The target was a polyhydroxyalkanoic acid system family protein from Xenophilus.

Target sequence: MSEIHIERPHNLGLPRARGVATQWMAQARERWGLQFEHEPAAAAATTSADGQEPEDRIRFGGMGAEGTVQVGATRFVVHLSLGGLMAALAPTVEEKMTRKLDALLVQEAAAGG

Starting antibody Fv, with the heavy chain (HC) and light chain (LC) each numbered sequentially: VH: QVQLQQSGAELVRPGTSVKISCKASGYEFDFYVTGWVKQRPGHGLEWIGDILMILGLTNYNEKFKGKATLTADTSSSTAYMQLSSLTSEDSAVYFCATYNLSSMYWGQGTTLTVSS VL: DIQMTQSSSSFSVSLGDRTTITCKASEDVGLVLAWFQQKPGNAPRLLISGASFLQTGVPSRFSGSGSGKDYTLSITSLQTEDVATYYCQQTKASLFTFGGGTKLEIK

Folding the sequences together gives this model.
Amino acid sequence: MSEIHIERPHNLGLPRARGVATQWMAQARERWGLQFEHEPAAAAATTSADGQEPEDRIRFGGMGAEGTVQVGATRFVVHLSLGGLMAALAPTVEEKMTRKLDALLVQEAAAGG
Amino acid sequence: QVQLQQSGAELVRPGTSVKISCKASGYEFDFYVTGWVKQRPGHGLEWIGDILMILGLTNYNEKFKGKATLTADTSSSTAYMQLSSLTSEDSAVYFCATYNLSSMYWGQGTTLTVSS
Amino acid sequence: DIQMTQSSSSFSVSLGDRTTITCKASEDVGLVLAWFQQKPGNAPRLLISGASFLQTGVPSRFSGSGSGKDYTLSITSLQTEDVATYYCQQTKASLFTFGGGTKLEIK
């Protein structure tokens, strides 16, 4: 398995970060067919890395891939494991996922002013 | 709509080789892998191996090393499997299947009959 | 290699019944488990990927569950078109492997 870890800090706060996550996942679903399952809000609240603020945790799985998305008030984290021949694409997948996330974060920051 | 079209049925003699093709159309994803599956009557499904189309990287089930050779022509979106030194044990339906991160699409199958 | 075991090779079931099919992996396959339906003369059809993610066009009476090494495919209210052989497949390891299949038959 090849591991991909993408972490991006931001200053959007949780509601606007959720908007970015929704757009990112919609493009991932449309482009790659990824399917996502939200964890219950109580579980997400207990997993905050910064101790005090809740983060959403979203799981996904597929053909030769599994991972998570964490959406926080100040960070966005994607963790993805690729197996089989898909592992050879890990650098390309990481680049495309990162570029899309960065573009959405920049776009949302500009809209918020 | 993703569609996989395989080459037609083959009737061949033992000791010969055969090359089965699998042409993909309707794909909108950037990347996909083409796998090959063997199914004999009354048997389950066996994964033979796969090929990452854009890089030509292959992975083989050890059972099929020396038997199967996988190649790809990315310009025509066509994958190939050559089976060599054919015996009656190679008589089966062979499927191609393409997969990406989330889904798998299958060809219609190619029946190979090896008889003397 | 990861071996996939479907303990039942066949079931005889009545229309309208709830049926479950089990699949056991020799190693932890996490969320990298798929279920396929195959009818005689046809290619397999992907029903579920990621252990529980129902594919587009698959009736909602199908569902998948499980994690680690133990997985189930459930069919509620069995219909005549559900008569088929069902296979699990792991796609976590570099060599994909299938279970032996479970054939559903109508009583």

Every binding outcome comes from a predicted interface score, and the structures too were computed rather than measured.

The first candidate, HC D50N/L57Y with LC F53D, was inferior by the score to the starting design, which remained the baseline. LC F53 in CDR-L2 had lain across target Q35, F36, E37, F60 and G61, whereas aspartate only grazed Q35 and F36. Losing the ring and placing a negative charge near target E37 plausibly hurt, although the HC substitutions may have contributed.

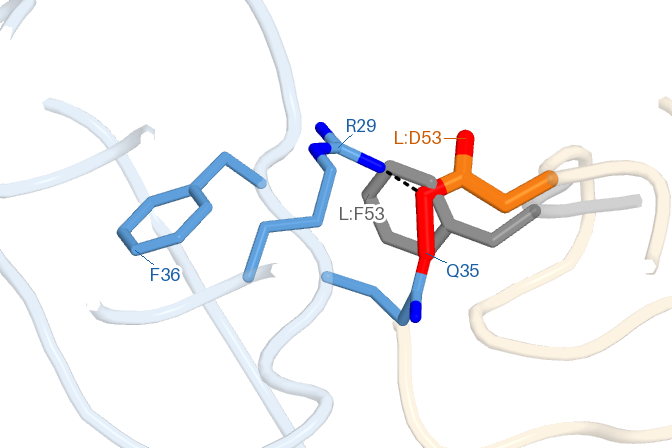
LC F53D near target R29, Q35 and F36, with the old binder laid onto the new pose, the old side chain gray, the new orange and target residues blue. Only one of the repeated predictions is pictured each time, with dashes for its possible hydrogen bonds; only those that persist from model to model count as bonds in the text.

HC N59F with LC Q55T left predicted affinity essentially unchanged. Phenylalanine rested against target L85 just as asparagine had, and the LC substitution gave up only a marginal contact with target Q35. Neither was kept.

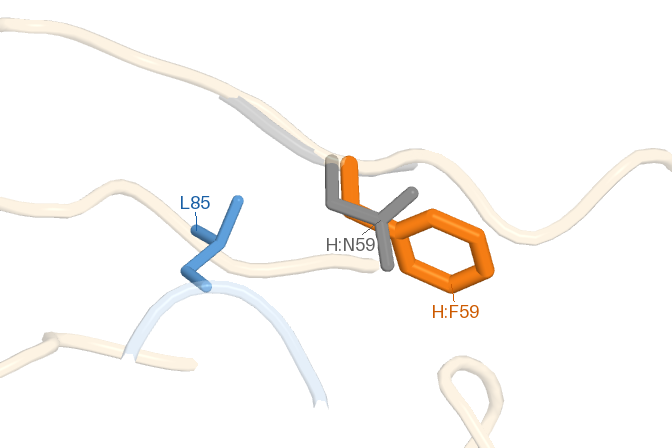
HC N59F beside target L85.

HC D50Y/L101M/S102F with LC G30Y was predicted to impair binding severely. In CDR-H3, HC M101 reached more hydrophobic residues than leucine had, including target L82 and V93. However, HC F102 could not make serine's hydrogen bonds to the backbone of target W32 and G33, and HC Y50 scarcely met target L85. These losses may have outweighed the added packing.

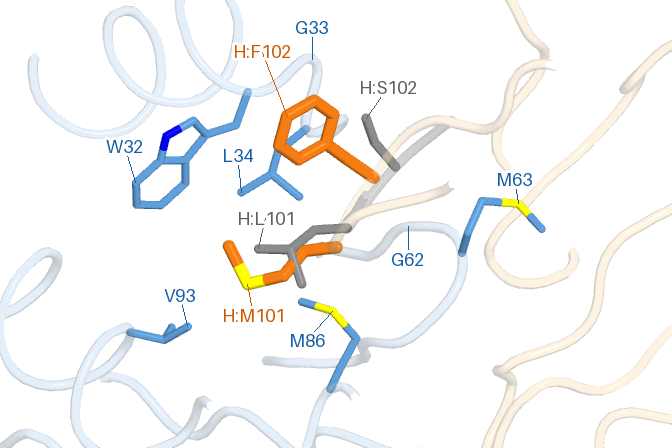
HC L101M/S102F among target W32, G33, L34, M63, M86 and V93.

With HC E28I/L52I/L101Y and LC F53W, the modelled interaction got weaker. HC Y101 retained leucine's contacts and added target A65 and L82, though its hydroxyl may have suited those greasy surroundings poorly. LC W53, despite its larger ring, lost target F60 and G61. Either could have been responsible, since contacts at the other two positions stayed the same.

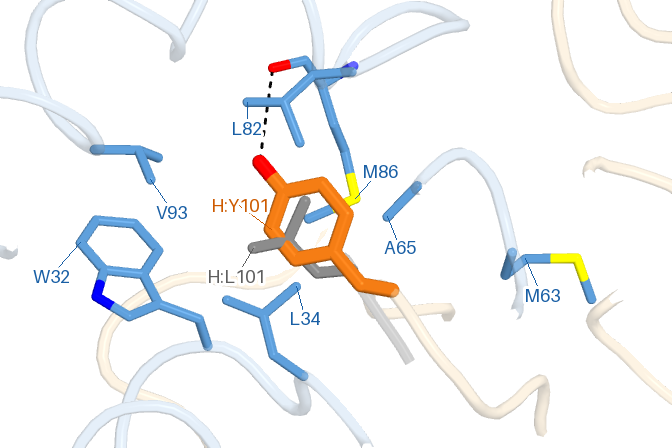
HC L101Y with target W32, L34, A65, L82 and M86.

HC M104L with LC V32R/A34Y/L54T was about level with the baseline by the score. LC R32 formed a salt bridge with target E66 and hydrogen bonds to S81, while LC Y34 bonded to the backbone of target M63. Meanwhile, LC 54 lost its hydrogen bond to target Q35. New polar bonds must repay the cost of shedding water, which may be why they brought no net gain. The baseline stood.

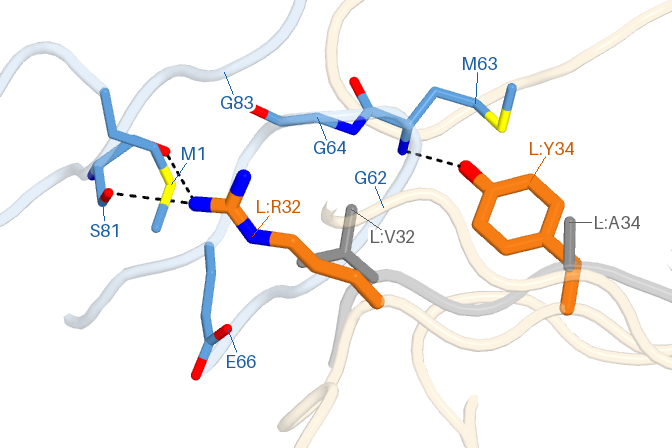
LC V32R/A34Y near target G62, M63, E66 and S81.

Predicted affinity fell steeply for HC L57F/N100V/S102D with LC Q55T. The candidate could not be placed reliably on the target, so its contacts were unknown. Of the replaced residues, only HC S102 had been firmly engaged, and a charge may have been unwelcome where it met the backbone carbonyls of target W32 and G33.

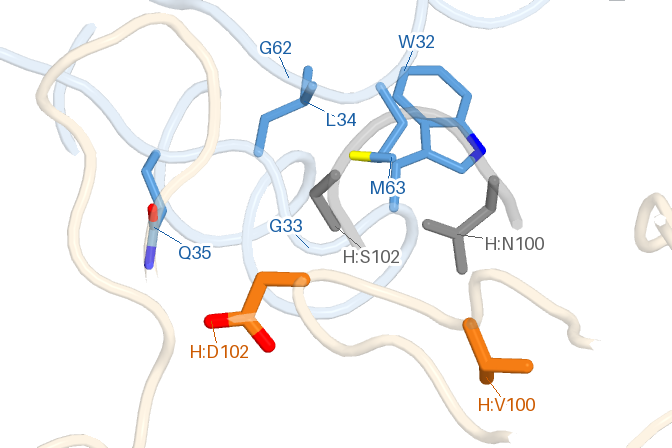
HC S102D/N100V laid onto the earlier design's pose, near target W32, G33 and M63.

HC I51Y/Y99A/N100D with LC S49D was predicted to destabilize the complex greatly, and it too lacked a trustworthy pose. HC Y99 had covered target M63 and M86, with HC N100 and framework residue LC S49 also near M63. Removing a ring and adding two acids around these methionines probably made a poor match for their nonpolar surface.

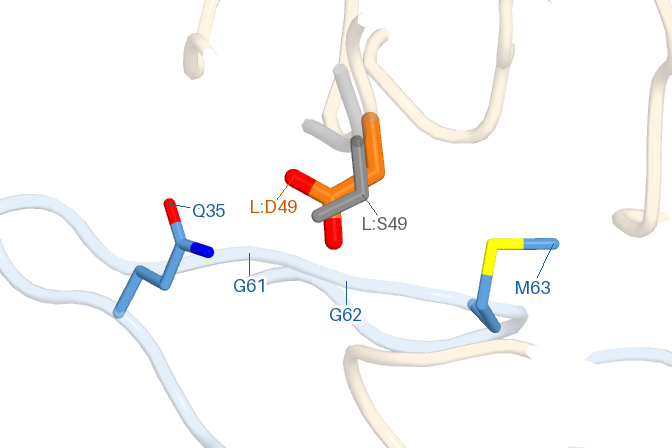
LC S49D near target Q35, G61, G62 and M63.

HC F29W with LC L31Y was predicted to stabilize the complex. In CDR-H1, tryptophan leaned on target R31, whereas phenylalanine had met W32. In CDR-L1, tyrosine preserved both the packing on target R59 and the backbone hydrogen bond to E66, and LC G50 and F53 now engaged R59 too. Aromatic faces pair well with arginine, which could explain a benefit from either substitution. Both entered the new baseline.

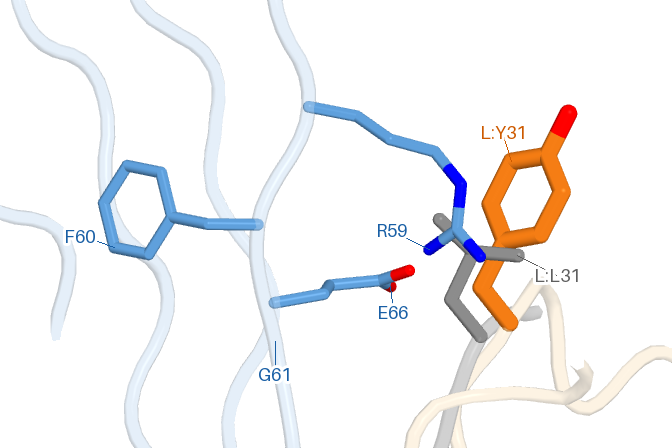
LC L31Y beside target R59, F60, G61 and E66.

Predicted affinity decreased with HC D50N/S102N and LC Y31L/L54E. Restoring leucine at LC 31 kept the contact with target R59, but the hydrogen bond to E66 disappeared. HC N102 bonded to target G33 but no longer W32, HC N50 slipped from target L85, and LC E54 lost the bond to target Q35. With four positions giving something up, no single cause emerged.

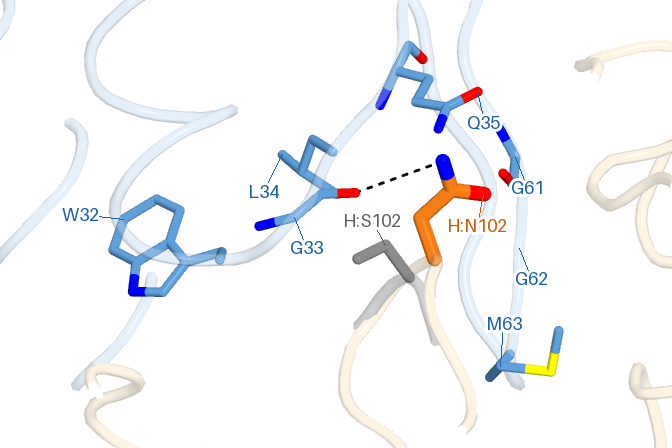
HC S102N near target W32, G33, L34 and Q35.

The modelled interaction got stronger with HC L55G/L101I and LC T91N, and this candidate became the baseline. HC I101 exchanged target W32 and M86 for A65 and L80, retaining L34 and the backbone hydrogen bond to M63. LC N91 reproduced threonine's contacts with target M63 and G64, and HC G55 shed a faint contact with target A88. Isoleucine may have fitted the pocket better, but the contacts did not clearly explain the gain.

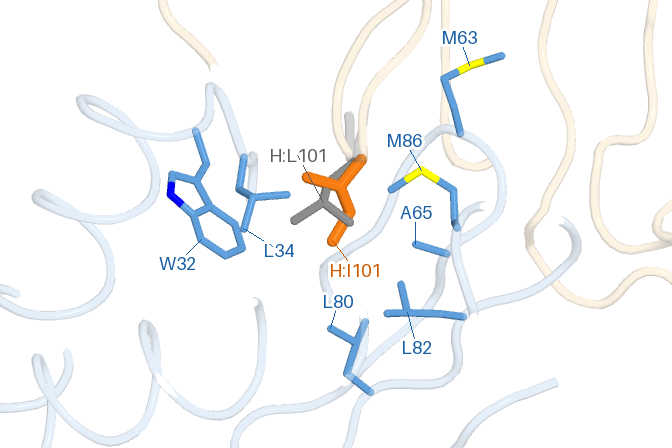
HC L101I among target W32, L34, M63, A65, L80 and M86.

HC S102H with LC G30F/S52G was far inferior by the score. Histidine lost serine's hydrogen bond to the backbone of target W32, and glycine at LC 52 could not bond to target E37 or R59. LC F30 only brushed target E66, while neighbouring LC Y31 lost its bond to that residue. The two small hydroxyl side chains had apparently been useful.

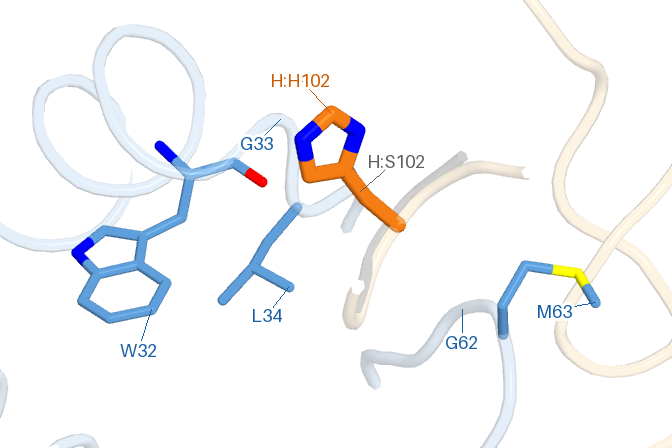
HC S102H near target W32, G33 and L34.

HC T58W with LC S52Y was predicted to impair binding. HC 58 stayed at the fringe of target L85. LC Y52 lay against target R59, but serine's hydrogen bonds to E37 and R59 were gone, as was the bond from LC G50 to R59. This pointed again to a preference for a short polar residue at LC 52.

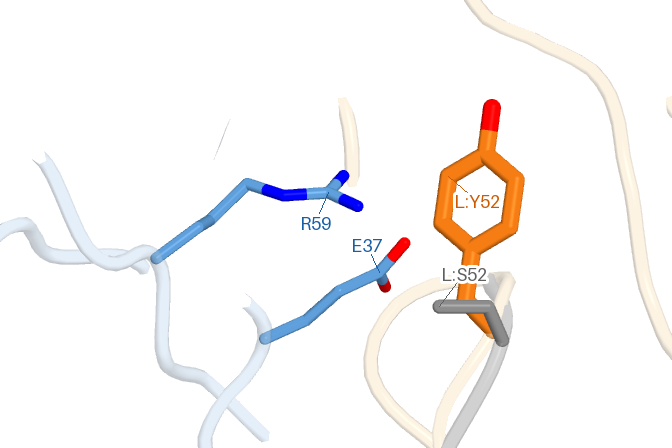
LC S52Y beside target E37 and R59.

HC F31Y with LC V32F made little difference to predicted affinity and was not adopted. Valine had touched target G64 and E66, and phenylalanine extended this to M1, A65 and S81. HC Y31 added target K96 to L89 and T92. The broader contact did not account for the flat result.

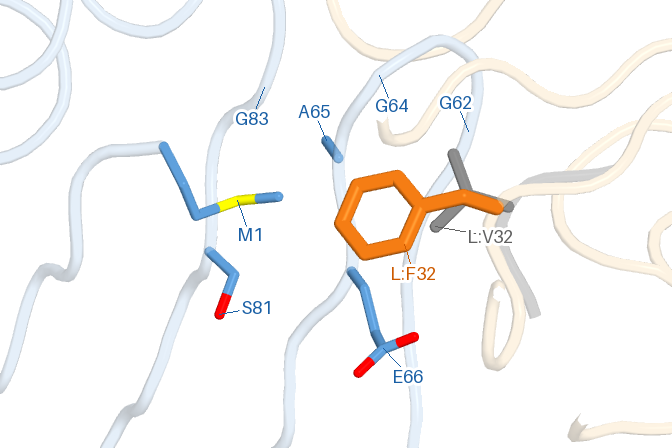
LC V32F among target M1, G64, A65, E66 and S81.

The modelled interaction was likewise about unchanged by HC W29I/T58I, so the baseline stayed. Isoleucine at HC 29 gave up tryptophan's packing on target R31 and W32, while HC 58 remained peripheral. A new salt bridge from HC E28 to target R31 may have compensated, or the tryptophan may have mattered little.

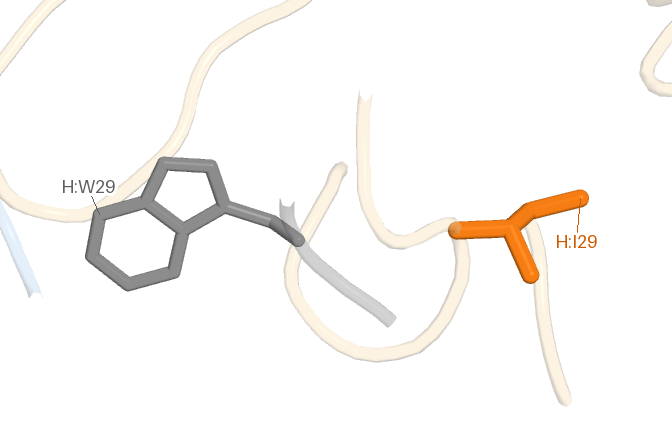
HC W29I, with the old binder laid onto the new pose and no target residue close enough to draw.

For HC S103D with LC V32A/F53Y/N91R, predicted affinity decreased sharply. LC A32 was too short to keep valine's packing on target G64 and E66. LC R91 bonded to the backbone of target M63 instead of G64, and HC D103 put a charge near M63. LC Y53 gained a hydrogen bond to target R59 but lost F36. Disruption around the target's M63–E66 stretch was a plausible cause.

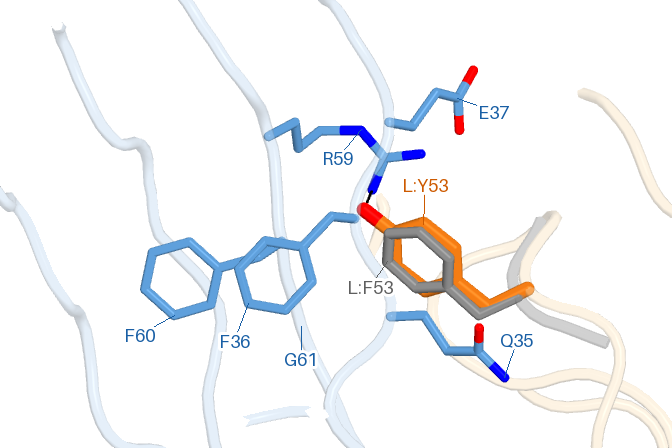
LC F53Y against target Q35, F36, E37, R59, F60 and G61.

HC S102N/S103N with LC F53L was predicted to destabilize the complex. The asparagines found backbone hydrogen bonds to target G33, Q35 and G61, though the one to W32 was lost. LC L53 kept only target E37 and F60 from phenylalanine's broad footprint, suggesting that these strands needed a flat ring more than hydrophobicity alone.

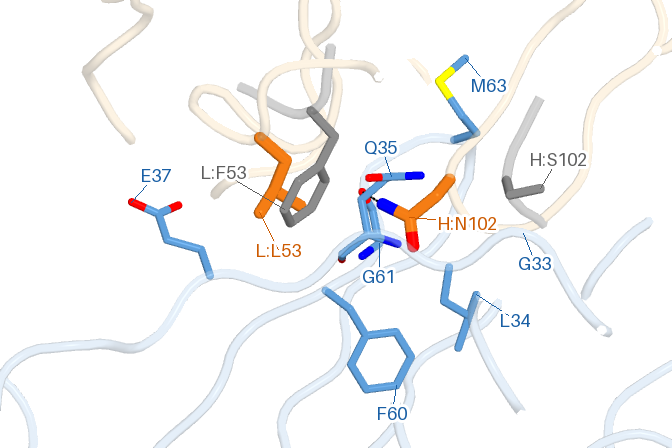
LC F53L and HC S102N near target L34, Q35, E37, F60 and G61.

HC G55Y/T58L/I101F with LC V32F was predicted to improve binding and became the baseline. HC F101 lost isoleucine's contact with target L80, but kept L34, A65 and the backbone bond to M63, and added W32, L82, M86 and V93. LC F32 spread over target M1, G64, A65, E66, S81 and L82, while HC Y55 and L58 made only glancing contacts. Filling the pocket with a nonpolar ring may have helped, especially as LC V32F had brought no gain in its earlier pairing, but no substitution was tested alone.

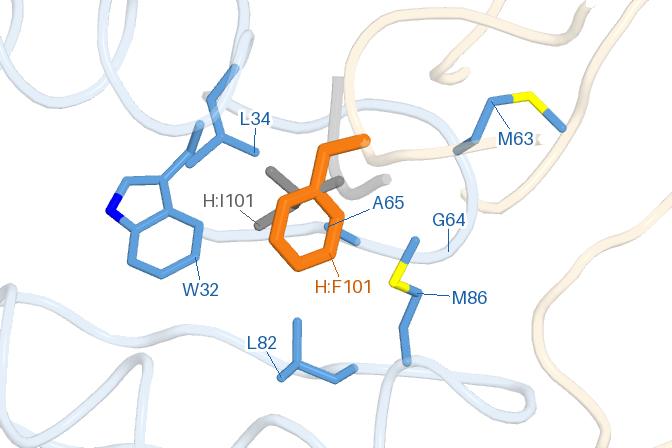
HC I101F among target W32, L34, M63, A65, L82 and M86.

HC F31R/V33Y/N100M with LC L54N made the modelled interaction much weaker, and no dependable pose emerged. HC F31 had rested on target W32, and HC V33 on target L85. A charge and a bulkier ring may have disturbed that hydrophobic fit. This was also the third candidate altering HC N100 to leave the pose uncertain, hinting at a role in shaping CDR-H3.

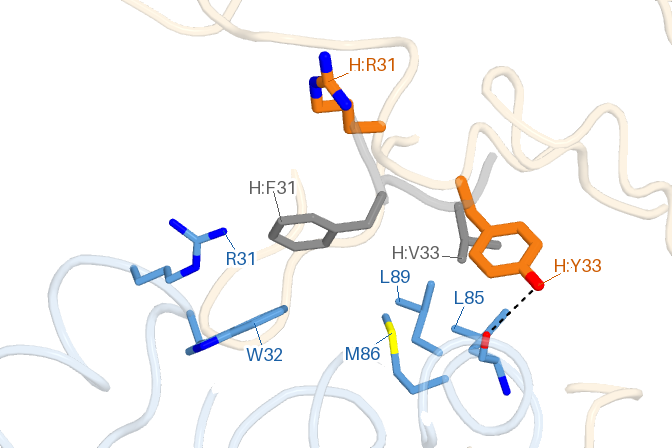
HC F31R/V33Y near target R31, W32, L85, M86 and L89.

The best design overall carried HC F29W/L55Y/T58L/L101F and LC L31Y/V32F/T91N. It was far superior to the start by the score, with a confidently predicted interface.

Final sequence: VH: QVQLQQSGAELVRPGTSVKISCKASGYEWDFYVTGWVKQRPGHGLEWIGDILMIYGLLNYNEKFKGKATLTADTSSSTAYMQLSSLTSEDSAVYFCATYNFSSMYWGQGTTLTVSS VL: DIQMTQSSSSFSVSLGDRTTITCKASEDVGYFLAWFQQKPGNAPRLLISGASFLQTGVPSRFSGSGSGKDYTLSITSLQTEDVATYYCQQNKASLFTFGGGTKLEIK

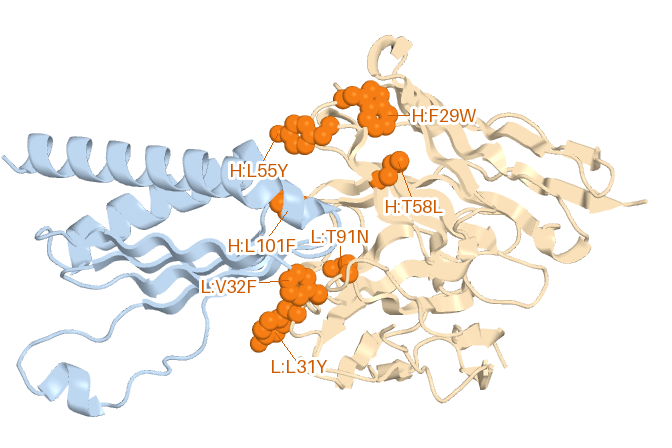
The final complex, with the target pale blue, the binder pale orange and side chains that differ from the start as orange spheres.

Taken together, the predictions favored a nonpolar side chain at HC 101, phenylalanine in the best design, filling the pocket of target W32, L34, A65, L82, M86 and V93 while its backbone bonded to M63. They also favored phenylalanine at LC 53 across the target's Q35–E37 and R59–G61 stretches, tyrosine at LC 31 by target R59 and E66, and a residue larger than alanine at LC 32. HC V33, D50 and L52 helped cover target L85, HC Y99 met target M86, and a compact polar residue at LC 91 bonded to the backbone of target G64.

Small serines were preferred at HC 102 and LC 52. Every candidate replacing either serine, HC D50, HC N100 or LC F53 was inferior by the score, though always with other substitutions present. The predictions thus argued against bulk at the two serines, new charges around target M63, and loss of the LC 31 backbone bond to target E66. Extra contacts alone did not reliably increase predicted affinity.